The target is a HicA family toxin from a type II toxin-antitoxin system: MVYANFDDREIMKALRSMRYQPVGREGSHVKPRYEHPESDEVRVVSVPPTDSDQISQDTYRSIADQCGADDFEAWCEWIDEHR

The starting binder is a 94-residue helical miniprotein: SKKKLKKLVKKYLKYGVKDFKDIIKNTKSKKVKKNSKIMLKLVKKVLKNPSKDIKLPSEEFRNSMYDEDGDKSIGTYAEFVADSAKDLIKEYNN

The site on the target spans a helix, neighboring strands and their loops. The helix presents Met12 among the charged Asp8, Arg9 and Arg16. The strands offer nonpolar surface at Pro22, Val23, Val30 and Pro32, alongside the polar Gln21, Arg25, Arg33 and Glu35.

Every structure and outcome here reflects a computational view of the interface, not a laboratory measurement. Each step mutates the best design so far, called the reference, and is compared with it. The first reference is the starting binder, which the prediction cannot place reliably on the target.

## Step 1: D69S

The binder's loop residue Asp69, which has no assignable partner, becomes a small, uncharged serine. The mutation is predicted to be neutral and is not kept. The binder's placement remains uncertain.

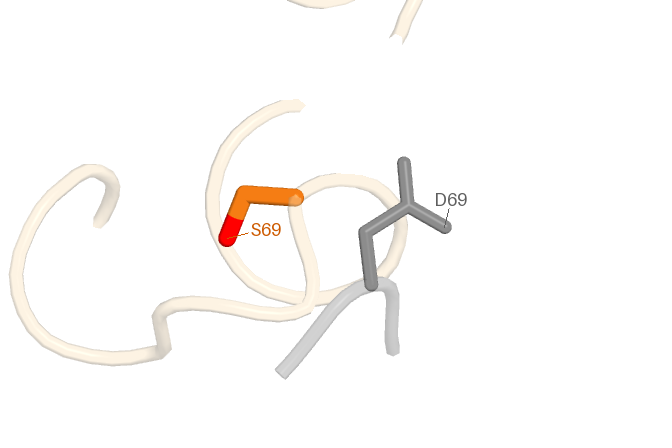
D69S, with no target residue near enough to draw; close-ups show the old side chain in gray, the new in orange and target residues in blue. Each close-up shows one of several predicted models, with close polar atoms joined by dashes; some don't hold up in repeat predictions, and the text doesn't count them.

## Step 2: F80M

In binder helix 4, flexible methionine replaces the ring of Phe80, whose contacts are undefined. Predicted affinity is about the same, so phenylalanine stays. Neither hydrophobic side chain gives a dependable binding mode.

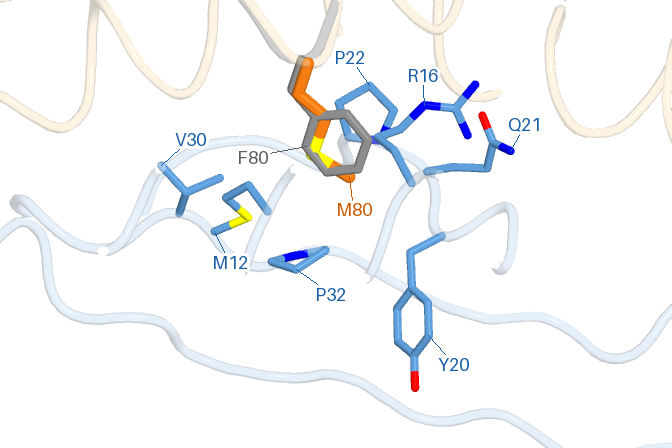
F80M, with target residues including Met12, Pro22 and Pro32.

## Step 3: Y15I

Tyr15 in binder helix 1, also without established contacts, gives way to a branched, aliphatic isoleucine. The variant comes out level in the prediction and is set aside, its orientation still unresolved.

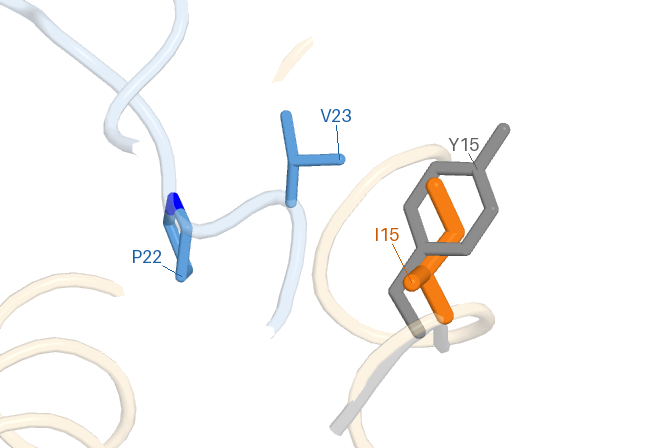
Y15I beside target Pro22 and Val23.

## Step 4: Y77S

This mutation removes the ring of Tyr77 in binder helix 4 while retaining a hydroxyl; what the ring touches is uncertain. The predicted effect is negligible, and tyrosine is retained. No clear interface emerges.

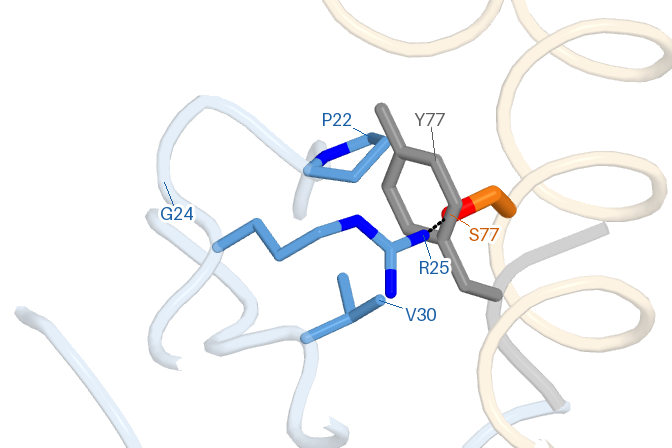
Y77S near target Pro22, Gly24, Arg25 and Val30.

## Step 5: D19S

Asp19 in binder helix 1 has no assignable partner, and serine makes it shorter and uncharged. The variant is predicted to bind about as well as the reference and is dropped. Removing this charge does not by itself settle the binder on the target.

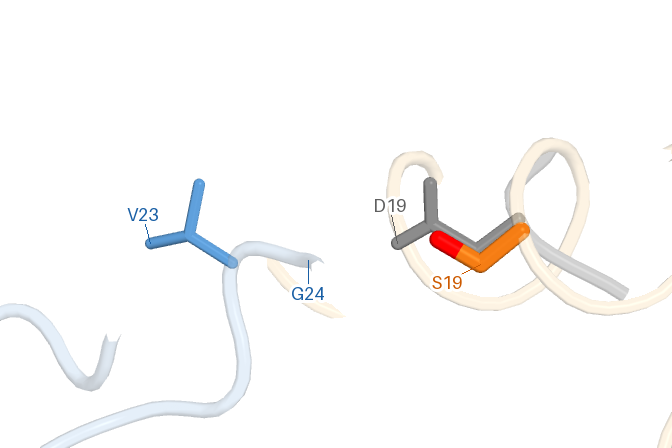
D19S beside target Val23 and Gly24.

## Step 6: Y12Q+N63E+Y66A

The binder loses the aromatic rings of Tyr12 in helix 1 and Tyr66 in a loop, while Asn63 in helix 3 becomes acidic. None has defined contacts beforehand. Together the mutations are predicted to be neutral, and none is kept. The complex stays unresolved, and their separate effects are unknown.

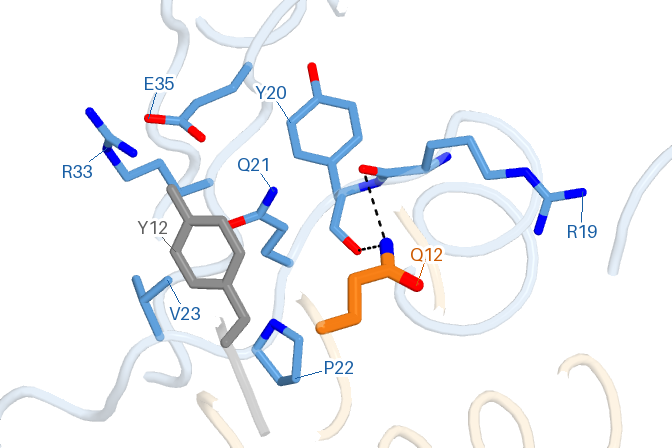
Y12Q, with target residues including Gln21, Val23, Arg33 and Glu35.

## Step 7: N63W+E79Y+D87Y

Aromatic residues replace Asn63 in binder helix 3 and Glu79 and Asp87 in helix 4, all without established partners. The predicted effect is negative, and the reference stands. Losing two carboxylates may be unfavorable against an arginine-rich site, but there is no trustworthy geometry to confirm this or to single out one mutation.

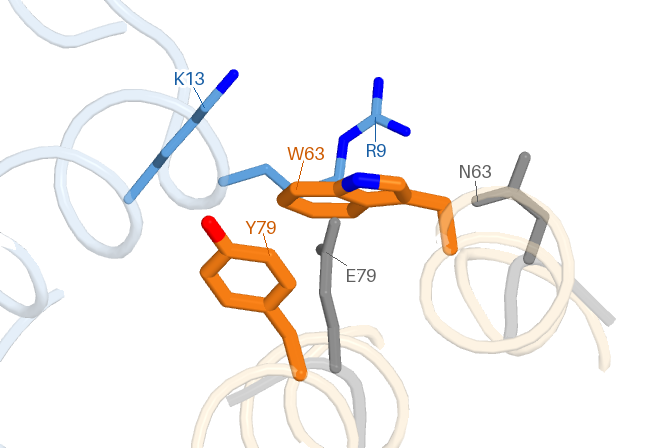
E79Y and N63W with target Arg9 and Lys13.

## Step 8: Y12N

Binder Tyr12, its contacts undefined, is now mutated alone, to a small amide. Predicted affinity hardly moves, and the mutation is discarded. The binder still lacks a settled position.

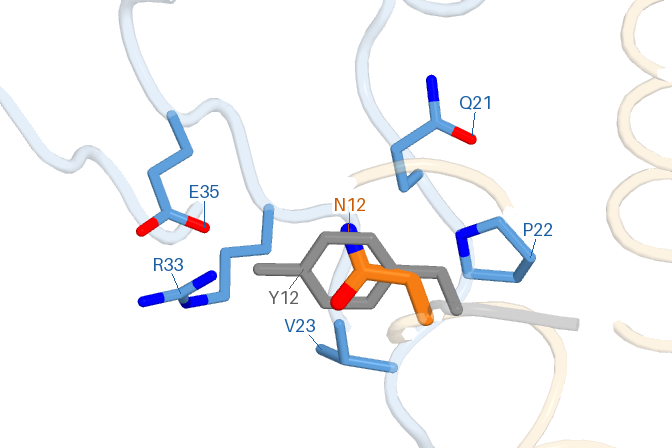
Y12N among target Gln21, Pro22, Val23, Arg33 and Glu35.

## Step 9: N63Q

Glutamine extends the side chain of binder Asn63, which has no known partner, by one methylene. This conservative change is predicted to be neutral and is not carried forward. Docking remains ambiguous.

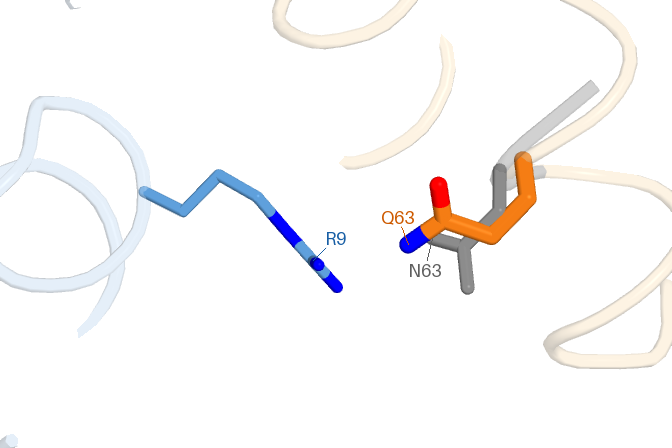
N63Q near target Arg9.

## Step 10: S73Y

A bulky tyrosine replaces Ser73, a binder loop residue with no assignable contacts. The variant comes out behind in the prediction, so serine stays. With neither design reliably placed, contacts cannot explain the loss.

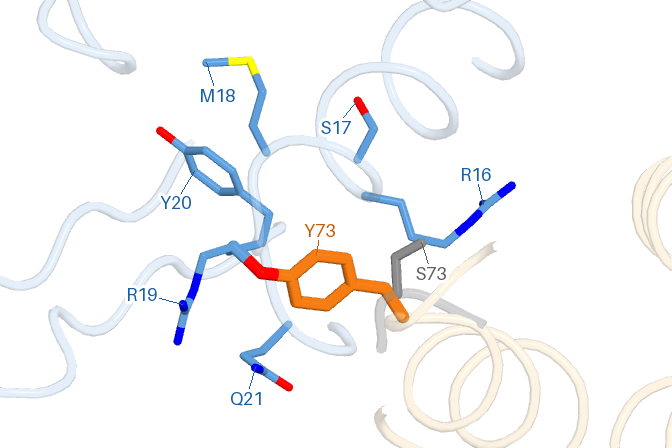
S73Y, with the old binder laid onto the new pose, beside target Arg16 through Gln21.

## Step 11: D71A

Alanine removes the carboxylate of Asp71, another binder loop residue whose partners are uncertain. Predicted affinity is essentially unchanged, and the reference remains. The variant has no definite binding mode either.

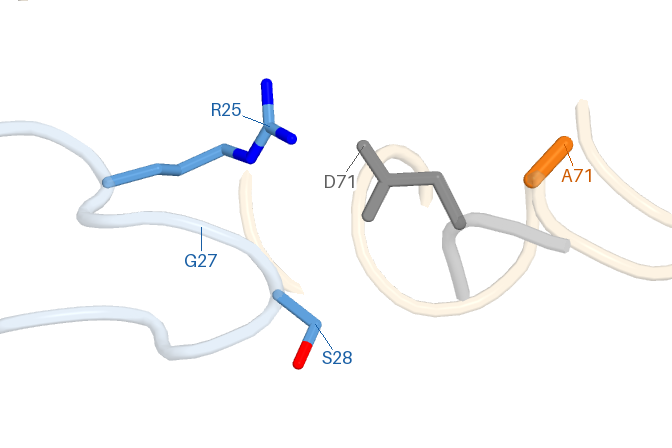
D71A near target Arg25, Gly27 and Ser28.

## Step 12: D19N

Asp19 in binder helix 1, without an assignable partner, exchanges its carboxylate for an amide of similar size. The variant is predicted to bind far more tightly and becomes the reference.

The binder now takes up a defined position, with Asn19 hydrogen-bonded to the backbone of target Val23. An amide can donate a hydrogen bond to a backbone carbonyl, which a charged aspartate cannot. Since serine also removes the charge but brings no gain, the likely requirement is a donor with asparagine's reach and geometry.

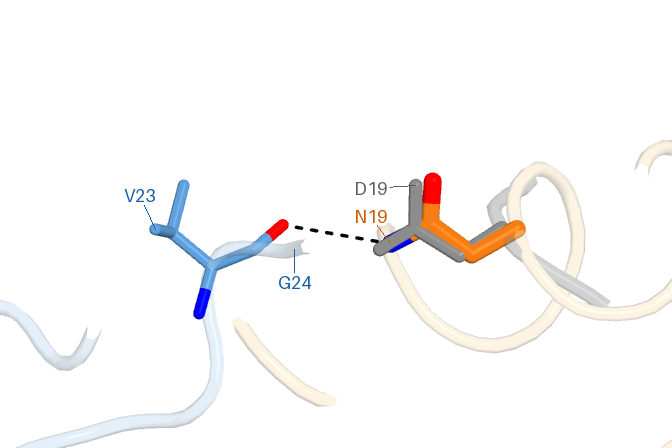
D19N beside target Val23 and Gly24.

## Step 13: S73Y

Tyrosine is tried at binder position 73 again, now with Asn19 present. In this reference, Ser73 hydrogen-bonds to target Arg25 and lies against both that residue and Ser28. Predicted affinity is much lower, and the mutation is rejected.

The tyrosine still touches target Arg25, but the hydrogen bond and the Ser28 contact disappear, and the binder shifts. Binder Tyr12 leaves target Pro22 and Val23 for Arg19, and binder Leu8 loses target Gln21. A new salt bridge from binder Glu79 to target Arg16 does not compensate. The ring is probably too bulky for this close approach of the loop.

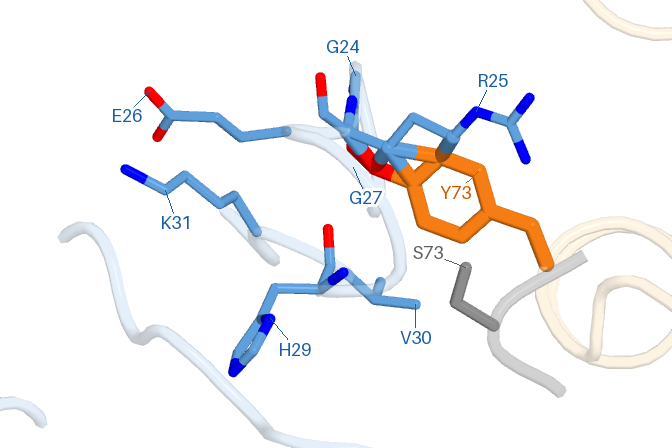
S73Y, with target residues including Arg25, Gly27, His29 and Val30.

## Step 14: T76D

Thr76 in binder helix 4 hydrogen-bonds to target Asp8 and rests against Met12 and Val30. Replacing it with aspartate is predicted to be deleterious, so threonine remains.

The aspartate keeps contact with target Met12 but loses Val30 and the hydrogen bond. Its carboxylate sits close to that of target Asp8, suggesting that a favorable pairing has turned into repulsion.

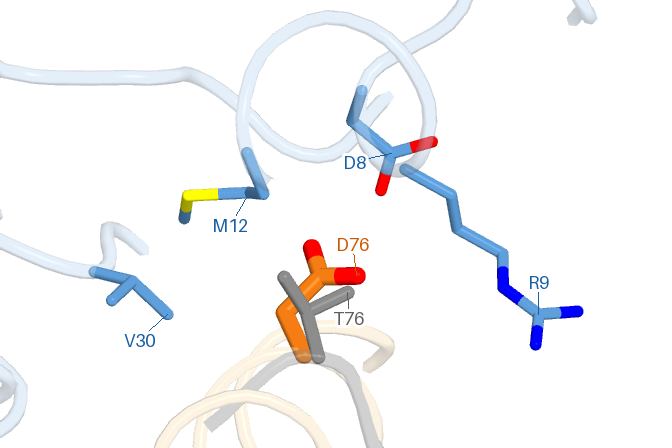
T76D with target Asp8, Arg9, Met12 and Val30.

## Step 15: Y12H

Histidine replaces binder Tyr12, which spreads across target Gln21, Pro22, Val23, Arg33 and Glu35 and hydrogen-bonds to the last two. The predicted effect is strongly negative, and tyrosine is retained.

The smaller ring holds on to target Gln21 and Arg33, including the hydrogen bond to the arginine, but gives up the rest. Binder Leu8 also loses target Gln21. Tyrosine's length and hydroxyl seem necessary to span these strands. The neutral outcomes with glutamine and asparagine here probably reflect a reference that had no settled interface to lose.

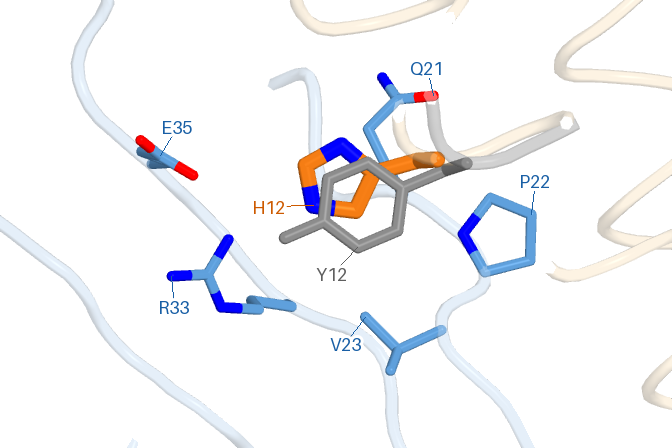
Y12H among target Gln21, Pro22, Val23, Arg33 and Glu35.

## Step 16: F80W

Binder Phe80 sits between the target's helix and strands, touching Met12, Arg16, Tyr20, Gln21, Pro22 and Pro32. With tryptophan in its place, the design comes out far behind in the prediction and is discarded.

The indole keeps all these neighbors and adds target Val30. Elsewhere, however, binder Arg62 approaches the like-charged target Arg9, and binder Lys72 loses contact with target Asp51. The larger ring may fit only by disturbing the surrounding interface. Methionine, tried before the binder had a defined position, says little about this fit.

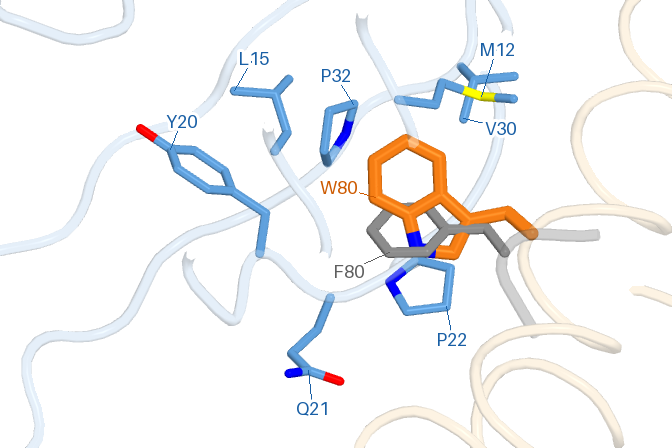
F80W, with target residues including Met12, Tyr20, Pro22, Val30 and Pro32.

## Step 17: T76S

Serine removes the methyl group of binder Thr76, the residue that hydrogen-bonds to target Asp8 and contacts Met12 and Val30. Predicted affinity is much higher, and T76S joins D19N in the reference.

The hydrogen bond survives, while both nonpolar contacts go. Binder Glu59 now touches target Arg9, and binder Arg62 forms a salt bridge with target Asp8, although it also nears Arg9. Taken with T76D, this suggests that the hydroxyl is the useful feature, and that a smaller side chain lets neighboring parts of the binder settle against the target helix.

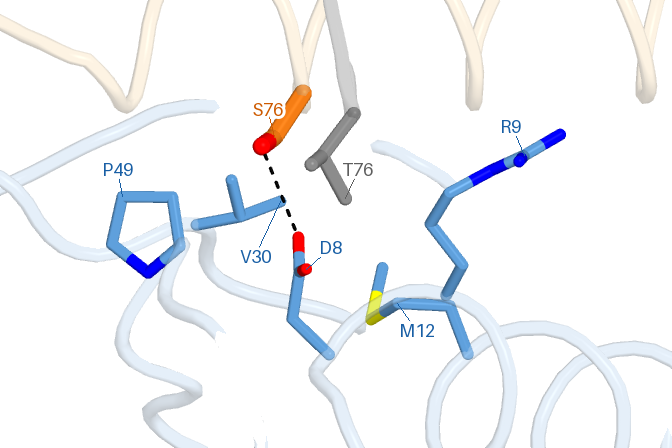
T76S with target Asp8, Arg9, Met12, Val30 and Pro49.

## Step 18: L5R+S73E+K86Y

Leu5 in binder helix 1, which leans on target Arg19, becomes arginine. Binder Ser73, hydrogen-bonded to target Arg25 and now touching Ser28 and His29, becomes glutamate. Lys86 in binder helix 4, with no persistent contact, becomes tyrosine. The combination is predicted to be beneficial, and all three mutations enter the reference.

Binder Glu73 forms a salt bridge with target Arg25 and stays against Ser28. Binder Arg5 lies near the like charge of target Arg19, while binder Tyr86 only grazes target Arg16. The binder also shifts: its Ser1 backbone hydrogen-bonds to target Glu38, its Leu8 moves from target Gln21 to Pro37, and its Asn19 bonds to the backbone of target Pro22. Its Tyr12 loses contact with target Pro22 and the hydrogen bond to Arg33.

The salt bridge is a plausible source of the gain, since glutamate is slimmer than tyrosine and complements arginine's charge. No variant isolates it, however, so the credit belongs to the set.

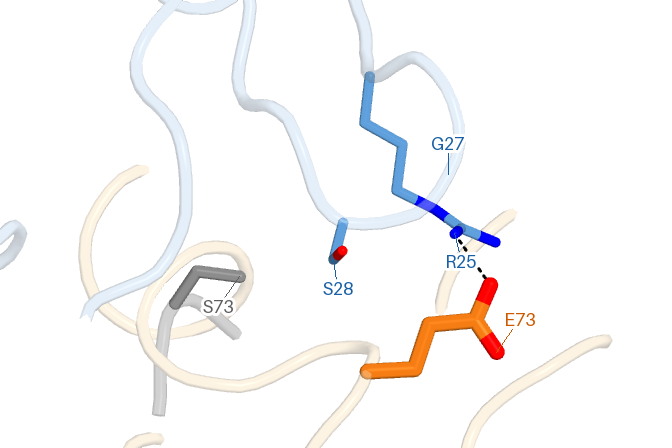
S73E, with the old binder laid onto the new pose, beside target Arg25, Gly27 and Ser28.

## The resulting design

The best design overall carries L5R+D19N+S73E+T76S+K86Y: SKKKRKKLVKKYLKYGVKNFKDIIKNTKSKKVKKNSKIMLKLVKKVLKNPSKDIKLPSEEFRNSMYDEDGDKEIGSYAEFVADSAYDLIKEYNN

It is predicted to bind far more tightly than the starting binder, through a confidently modelled interface.

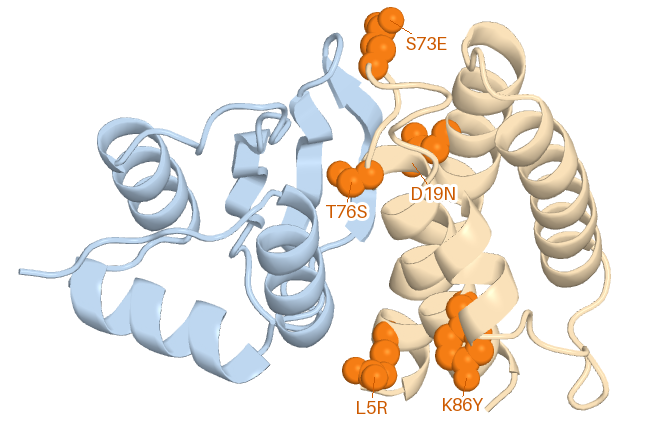
The final complex, with the target pale blue, the binder pale orange and side chains that differ from the start as orange spheres.

## What the target asks of a binder

The predictions favor closely fitted aromatic residues surrounded by well-matched polar groups. On the binder, Phe80 occupies the nonpolar patch around target Met12, Pro22, Val30 and Pro32, while the binder's Tyr12 crosses the strands to hydrogen-bond with target Glu35. The largest predicted gains come from subtle changes: an amide at binder position 19 for the target backbone at Pro22 and Val23, and a small hydroxyl side chain at binder position 76 for target Asp8.

Around this center, the favored model meets the target's arginines with acids. Binder Asp22 and Glu73 pair with target Arg25, binder Glu79 with target Arg9, and binder Asp83 and Asp87 with target Arg16, although none of these pairs is tested alone.

The predictions disfavor a binder with aspartate at 19 or 76, tyrosine at 73, the shorter histidine at 12 or the larger tryptophan at 80. They reward appropriate size and hydrogen-bonding chemistry more consistently than added bulk.